# Reshaping a minibinder against homogentisate 1,2-dioxygenase

The target is a homogentisate 1,2-dioxygenase from Methylobacteriaceae, possibly just one domain of it. Its binding site combines strands bearing aromatic side chains with loops rich in charged ones. All structures here were modeled, and all outcomes are predictions drawn from them, not measurements.

Target sequence: MRRGLVTVAALLSGGLAQAAEVGCEPLAWTLDTERALIAAATEAGDRSSPPLARRLVMRPLSEVALPKPPERAPRDAGAHAGLASVTVPEPGLYRVTLDAEGWLDAIQDGTYRRAEAFTGVRDCPGIRKSVRFRLDAGPVTIQVTGPGGAIGLAVTREP

Starting binder, a helical design of 83 residues: MSRRERKKIEEELDDLEDYLYQMNPALSQAGANLKGMSPKERLEFYKRYLEKYIEEKKKAGEPVSSNDEQALRKARRLIKKLE

Co-folded model of the target and the binder:
Amino acid sequence: MRRGLVTVAALLSGGLAQAAEVGCEPLAWTLDTERALIAAATEAGDRSSPPLARRLVMRPLSEVALPKPPERAPRDAGAHAGLASVTVPEPGLYRVTLDAEGWLDAIQDGTYRRAEAFTGVRDCPGIRKSVRFRLDAGPVTIQVTGPGGAIGLAVTREP
Amino acid sequence: MSRRERKKIEEELDDLEDYLYQMNPALSQAGANLKGMSPKERLEFYKRYLEKYIEEKKKAGEPVSSNDEQALRKARRLIKKLE
């Protein structure tokens, strides 16, 4: 005689799924494609439309002609800036992903475009943050300000 | 509180600010008024901002982002650590 005693493993712990191991678990969406794009990026890049990546040279803020001031004032007088020109083929949601600390402005038709979502992480290799912007088709300038002299950047369409 | 613990609190505050400013344009306009404030004073401001923002969303019947709720919990936790 066999009683089917099914042991129901209760549950799930609430989780302390920690960032302790790799440091990427806090990300709200996976960024493996963007990490690979940034890791392969060069200064010149090879695409002007998403998916694209560049390794931006970041120059002292006083030496860069920015199309608009950074929407958030830089914290330090030693801030740097870099620009990437992007041709957006279709209206929609796009991610802008950075591998290091940086403030992001997406500038199109002379206006700052609003971030709709944000994910960020301190200890994830090759990824520091990603911001989702709604963009129209046409030219967009991605403007980065931050403390470093270089930064990896990727622009991808939200899946 | 150890030097290492204070450093972590400062990093968490920087991360909180990066999120809040990127997602909340009104804070970008207020940012100059926060210069010169201590970390605890800035956290108190962010806590009140988030409490009001979340309250307004709930009154309007709009969904509240889990990221905004997590940001408020982080602000409250960091304030406690700085007491």

Each mutant was built on the incumbent, the best design up to that point, and compared with it. Every swap was in the binder.

## Helix 1 and the charges around it

The first mutant combined Asp15Glu and Tyr19Arg. Asp15 had formed salt bridges with target Arg122 and Arg128, while Tyr19 lay against target Phe118. Predicted affinity was lower. Arg19 still met Phe118, but Glu15 only grazed target Gly120 and Arg122, and binder Asp14 lost its bridge to target Arg75. The longer acid may have been poorly placed for pairing, though either swap could have been responsible.

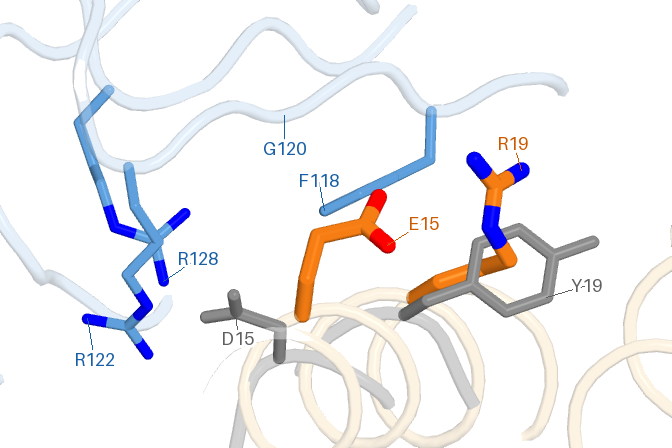
Asp15Glu and Tyr19Arg, with old side chains in gray, new ones in orange, and target Phe118, Gly120, Arg122 and Arg128 in blue. In every panel, a dashed line is a polar contact in that particular model; the description keeps to bonds found in a majority of the models.

Glu11Arg came with Glu17Asp. Glu11 had rested on target Arg122 and made a backbone hydrogen bond with it, whereas Glu17 only brushed target Arg72. Predicted affinity was far lower, and the binder could not be placed reliably. A positive charge beside Arg122 may have been repelled, but the two swaps were not separated.

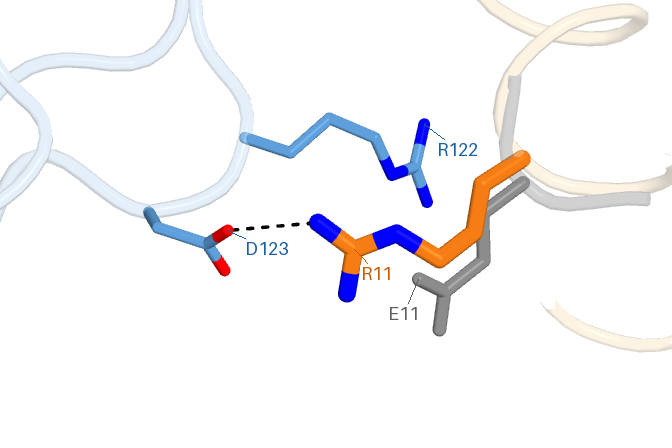
Glu11Arg beside target Arg122 and Asp123.

Glu17Trp and Pro25Glu altered that same light contact with Arg72 and a proline lying against target Arg114. This mutant also had much lower predicted affinity. With no dependable model of its complex, neither the bulky indole nor the loss of the rigid proline could be singled out.

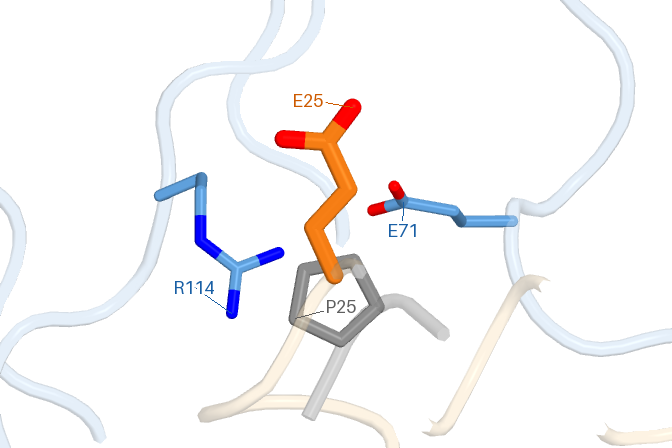
Pro25Glu with target Glu71 and Arg114.

Asp14Glu lengthened the acid that paired with target Arg75, while Glu17Asp shortened the one near Arg72. The result was a far lower predicted affinity. Glu14 bridged to target Arg122 instead and came close to the like charge of target Glu101, while binder Asp17 and Asp18 both paired with Arg72. Repulsion may have contributed, but the contacts did not clearly explain so large a drop.

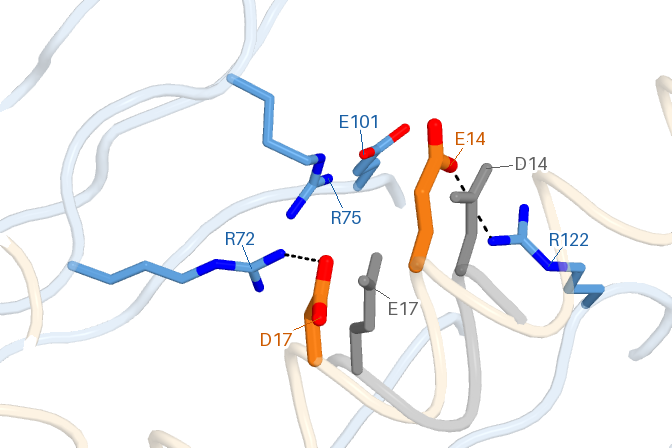
Asp14Glu and Glu17Asp among target Arg72, Arg75, Glu101 and Arg122.

Glu11Ile removed the acid at target Arg122, and Met23Lys replaced a side chain that stretched along target Ala115, Glu116, Ala117 and Phe118. Predicted affinity was again much lower, with no convincing binding arrangement. Lysine's charge may have suited this partly nonpolar patch poorly, although the loss of Glu11 could also have mattered.

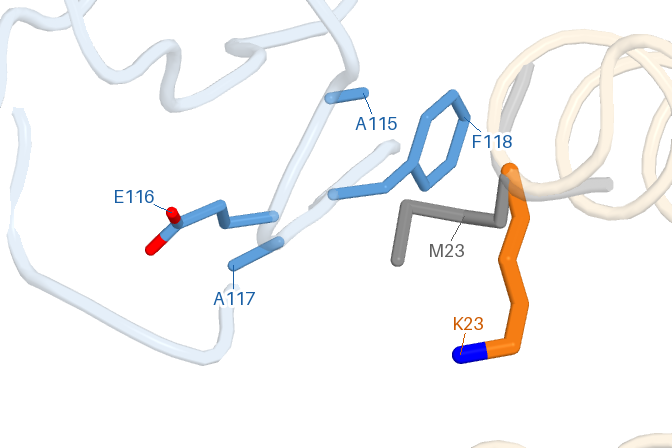
Met23Lys, laid onto the incumbent's pose, with target Ala115, Glu116, Ala117 and Phe118.

## Helix 2 and the aromatic patch

Ser28Lys and Asn33His both fell in helix 2. Ser28 had skimmed target Glu71 and Arg72, and Asn33 had no lasting partner. Predicted affinity was essentially unchanged. Lys28 reached Glu71 without forming a salt bridge, and His33 stayed clear of the target, so the pair apparently added little.

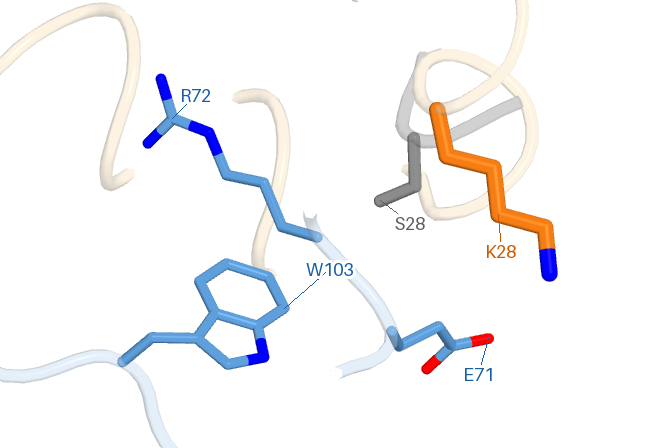
Ser28Lys near target Glu71, Arg72 and Trp103.

Back in helix 1, Met23Tyr alone changed the residue spanning target Ala115 to Phe118. Its predicted affinity was far lower. Tyr23 touched only the Ala117 and Phe118 end of that stretch, and binder Gln22 lost its hydrogen bond to target Lys129. New bridges from binder Asp14 and Asp18 to target Arg72 did not compensate. A rigid ring probably could not follow the surface as flexible methionine had.

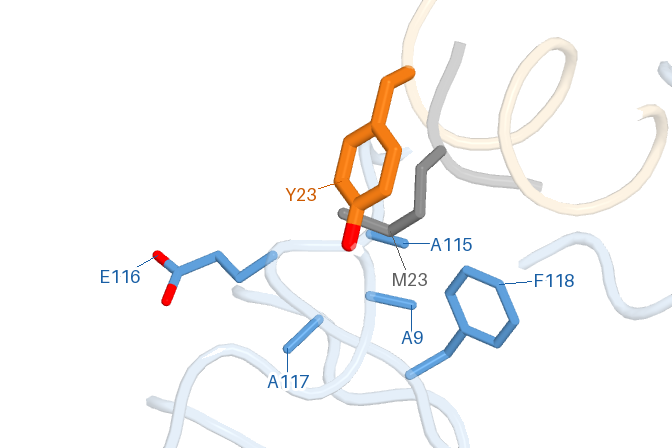
Met23Tyr with target Ala9, Ala115, Glu116, Ala117 and Phe118.

Gln22Val replaced a residue that nestled against target Trp103, Phe118 and Val131 while hydrogen bonding to Lys129 and the Leu104 backbone. The swap gave much lower predicted affinity and no trustworthy placement. Valine is short, branched and has no polar tip, so it probably lacked both the reach and the bonding groups this spot required.

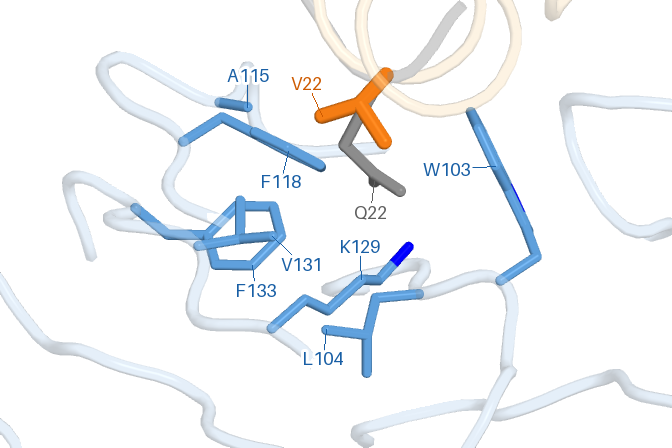
Gln22Val, laid onto the incumbent's pose, among target Trp103, Leu104, Phe118, Lys129 and Val131.

Asp18Gln exchanged an acid that leaned on target Phe118 and paired with Lys129 for a longer, neutral amide. Predicted affinity was far lower here too, and the complex could not be modeled with confidence. Glutamine cannot form a salt bridge, so the lost charge was a likely cause, perhaps along with the extra length.

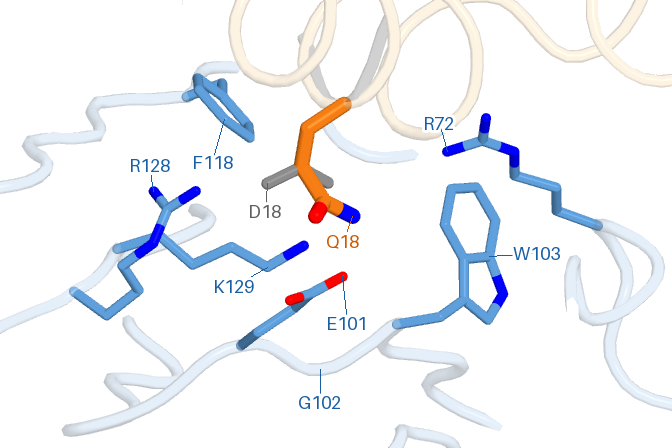
Asp18Gln, laid onto the incumbent's pose, near target Arg72, Trp103, Phe118 and Lys129.

Gly31Gln added a side chain to helix 2 where glycine had made no consistent contact. Predicted affinity was higher, and this mutant became the incumbent. Gln31 lay against target Arg72 and hydrogen bonded to the backbones of Glu71 and Ala73. Binder Asp14 and Asp18 gained bridges to Arg72, while Asp14 let go of target Arg75. Loops often leave backbone groups free to bond, and the amide probably used these to fasten helix 2 to the target.

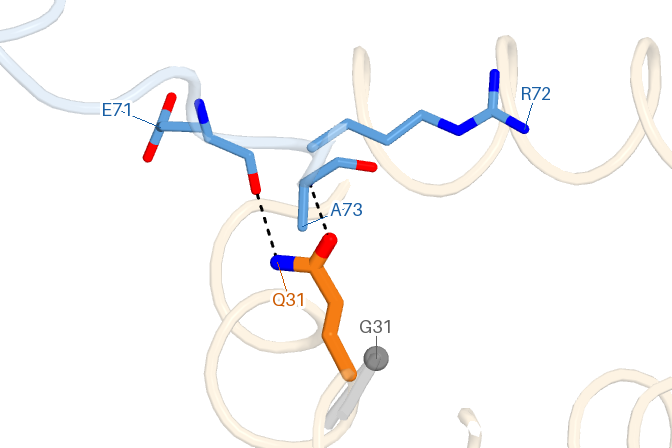
Gly31Gln beside target Glu71, Arg72 and Ala73.

With Gln31 in place, Tyr21Phe and Ser28Arg were made together. Tyr21 had sat against target Arg72 and Trp103, while Ser28 scarcely reached Glu71. The pair gave higher predicted affinity, and both swaps were carried forward. Phe21 kept the same partners without the hydroxyl, and Arg28 formed a salt bridge with Glu71 and rested on Trp103. Elsewhere, binder Asp14 regained target Arg75, binder Asn67 bonded to the target Phe118 backbone, and binder Pro25 left target Arg114. Arginine's flat, charged tip can suit both an acid and an aromatic ring, a plausible source of the gain, though Phe21 may have shared the credit.

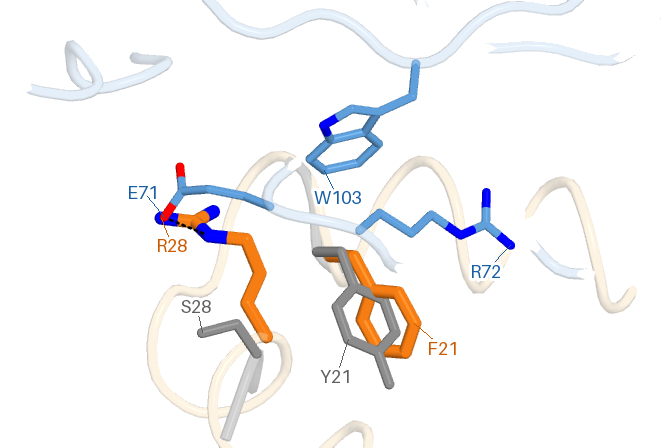
Tyr21Phe and Ser28Arg with target Glu71, Arg72 and Trp103.

## The rim and the Arg72 loop

Pro63Lys changed a binder loop residue with no regular target contact. Predicted affinity stayed about the same. Lys63 found no partner either, presumably because it was too far away.

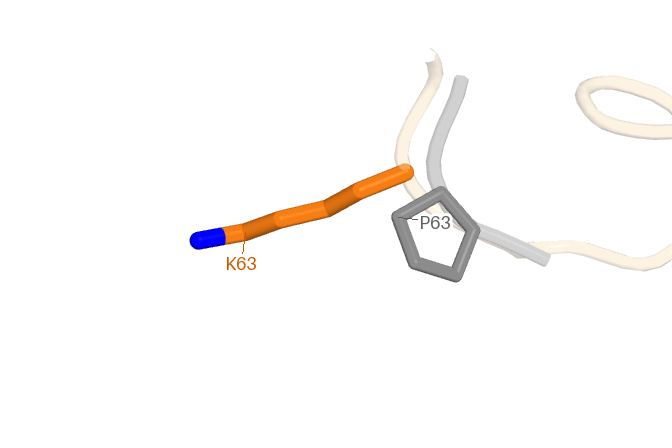
Pro63Lys, with no target residue close enough to be drawn.

Ala26Glu was paired with Asn67Glu. Ala26 had no stable contact, while Asn67, in helix 4, hydrogen bonded to the backbone of target Phe118. There was no appreciable change in predicted affinity. Glu26 remained unengaged, and Glu67 merely brushed target Ala28 and Phe118, suggesting that the lost bond had been worth little.

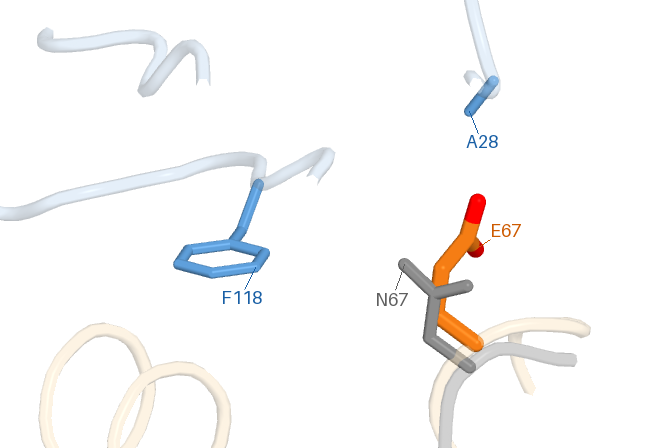
Asn67Glu near target Ala28 and Phe118.

Glu17Asn and Arg28Lys altered Glu17, by then paired with target Arg72, and Arg28, which engaged target Glu71 and Trp103. Predicted affinity was far lower. Asn17 hardly touched Arg72, and Lys28 met Glu71 with neither the salt bridge nor the Trp103 contact. Binder Asp14 also lost its bridge to Arg72, and binder Gln31 its bond to the Glu71 backbone. The hold on this whole loop seemed to have loosened, though the blame could not be divided between the swaps.

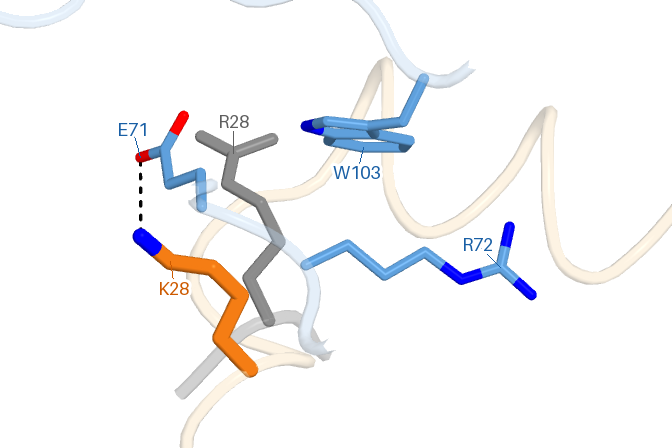
Arg28Lys with target Glu71, Arg72 and Trp103.

Pro39Asp in helix 3 and Lys74Thr in helix 4 replaced residues without persistent target contacts. Predicted affinity held roughly level, and neither new residue engaged the target. Binder Asp18 settled against target Lys129, while binder Asp14 lost its bridges to target Arg72 and Arg122 but also moved away from Glu101. These shifts may have been minor or may have canceled out.

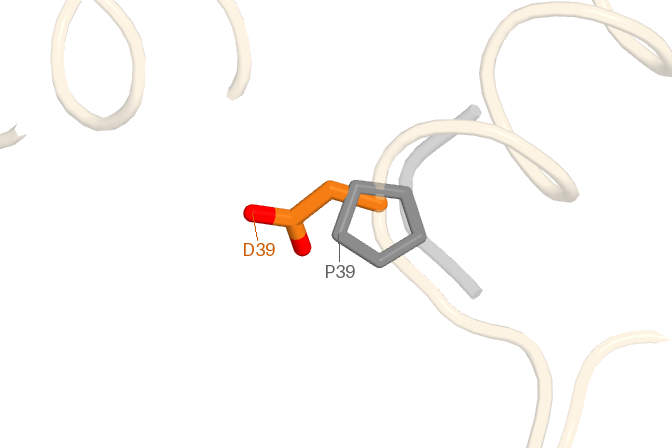
Pro39Asp, with no target residue near enough to show.

Pro63Lys and Asn67Glu were also combined, changing the unengaged proline and the asparagine bonded to target Phe118. This left predicted affinity much as it was. Lys63 again touched nothing steadily and Glu67 only skimmed target Ala28 and Phe118, further evidence that the hydrogen bond was dispensable.

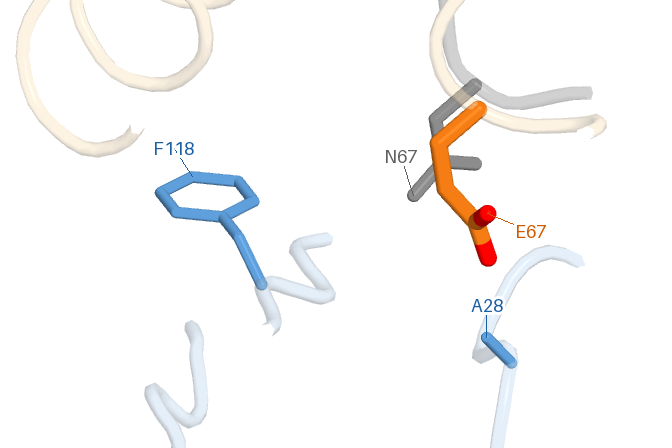
Asn67Glu beside target Ala28 and Phe118.

## The interface as a whole

The best design carried Tyr21Phe, Ser28Arg and Gly31Gln. Its predicted affinity was higher than that of the starting binder, and its interface was modeled with confidence.

Final sequence: MSRRERKKIEEELDDLEDYLFQMNPALRQAQANLKGMSPKERLEFYKRYLEKYIEEKKKAGEPVSSNDEQALRKARRLIKKLE

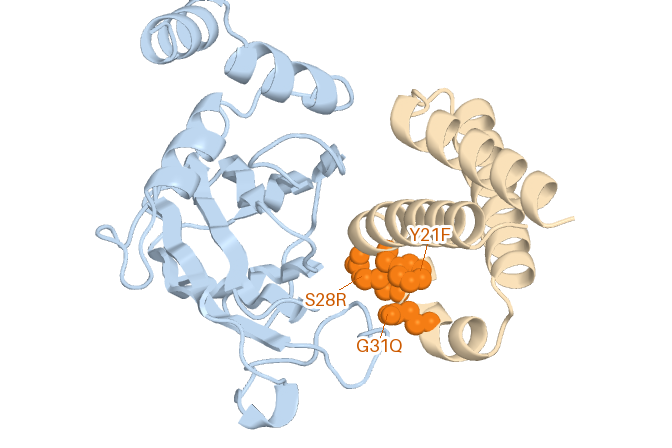
The final complex, with the target in pale blue, the binder in pale orange, and the side chains that differ from the start as orange spheres.

The predictions favored a helix 1 anchored by Asp18, Gln22 and Met23, the positions where single swaps were very costly. They called for a short acid at 18 facing target Lys129, a long amide at 22 bonding beside target Trp103 and Phe118, and a flexible, nonpolar chain at 23 along target Ala115 to Phe118. Binder Glu11, Asp14, Asp15 and Glu17 complemented the target's arginines, and rings at 19 and 21 met target Phe118 and Trp103, although these positions were changed only in pairs.

In helix 2, the models favored glutamine at 31 for the target's loop backbone and, alongside Phe21, arginine at 28 for target Glu71 and Trp103. Swaps at binder positions 26, 33, 39, 63, 67 and 74 made little difference. The predictions argued against neutralizing or resizing the helix 1 acids, putting valine at 22 or tyrosine or lysine at 23, and treating lysine as a stand-in for Arg28.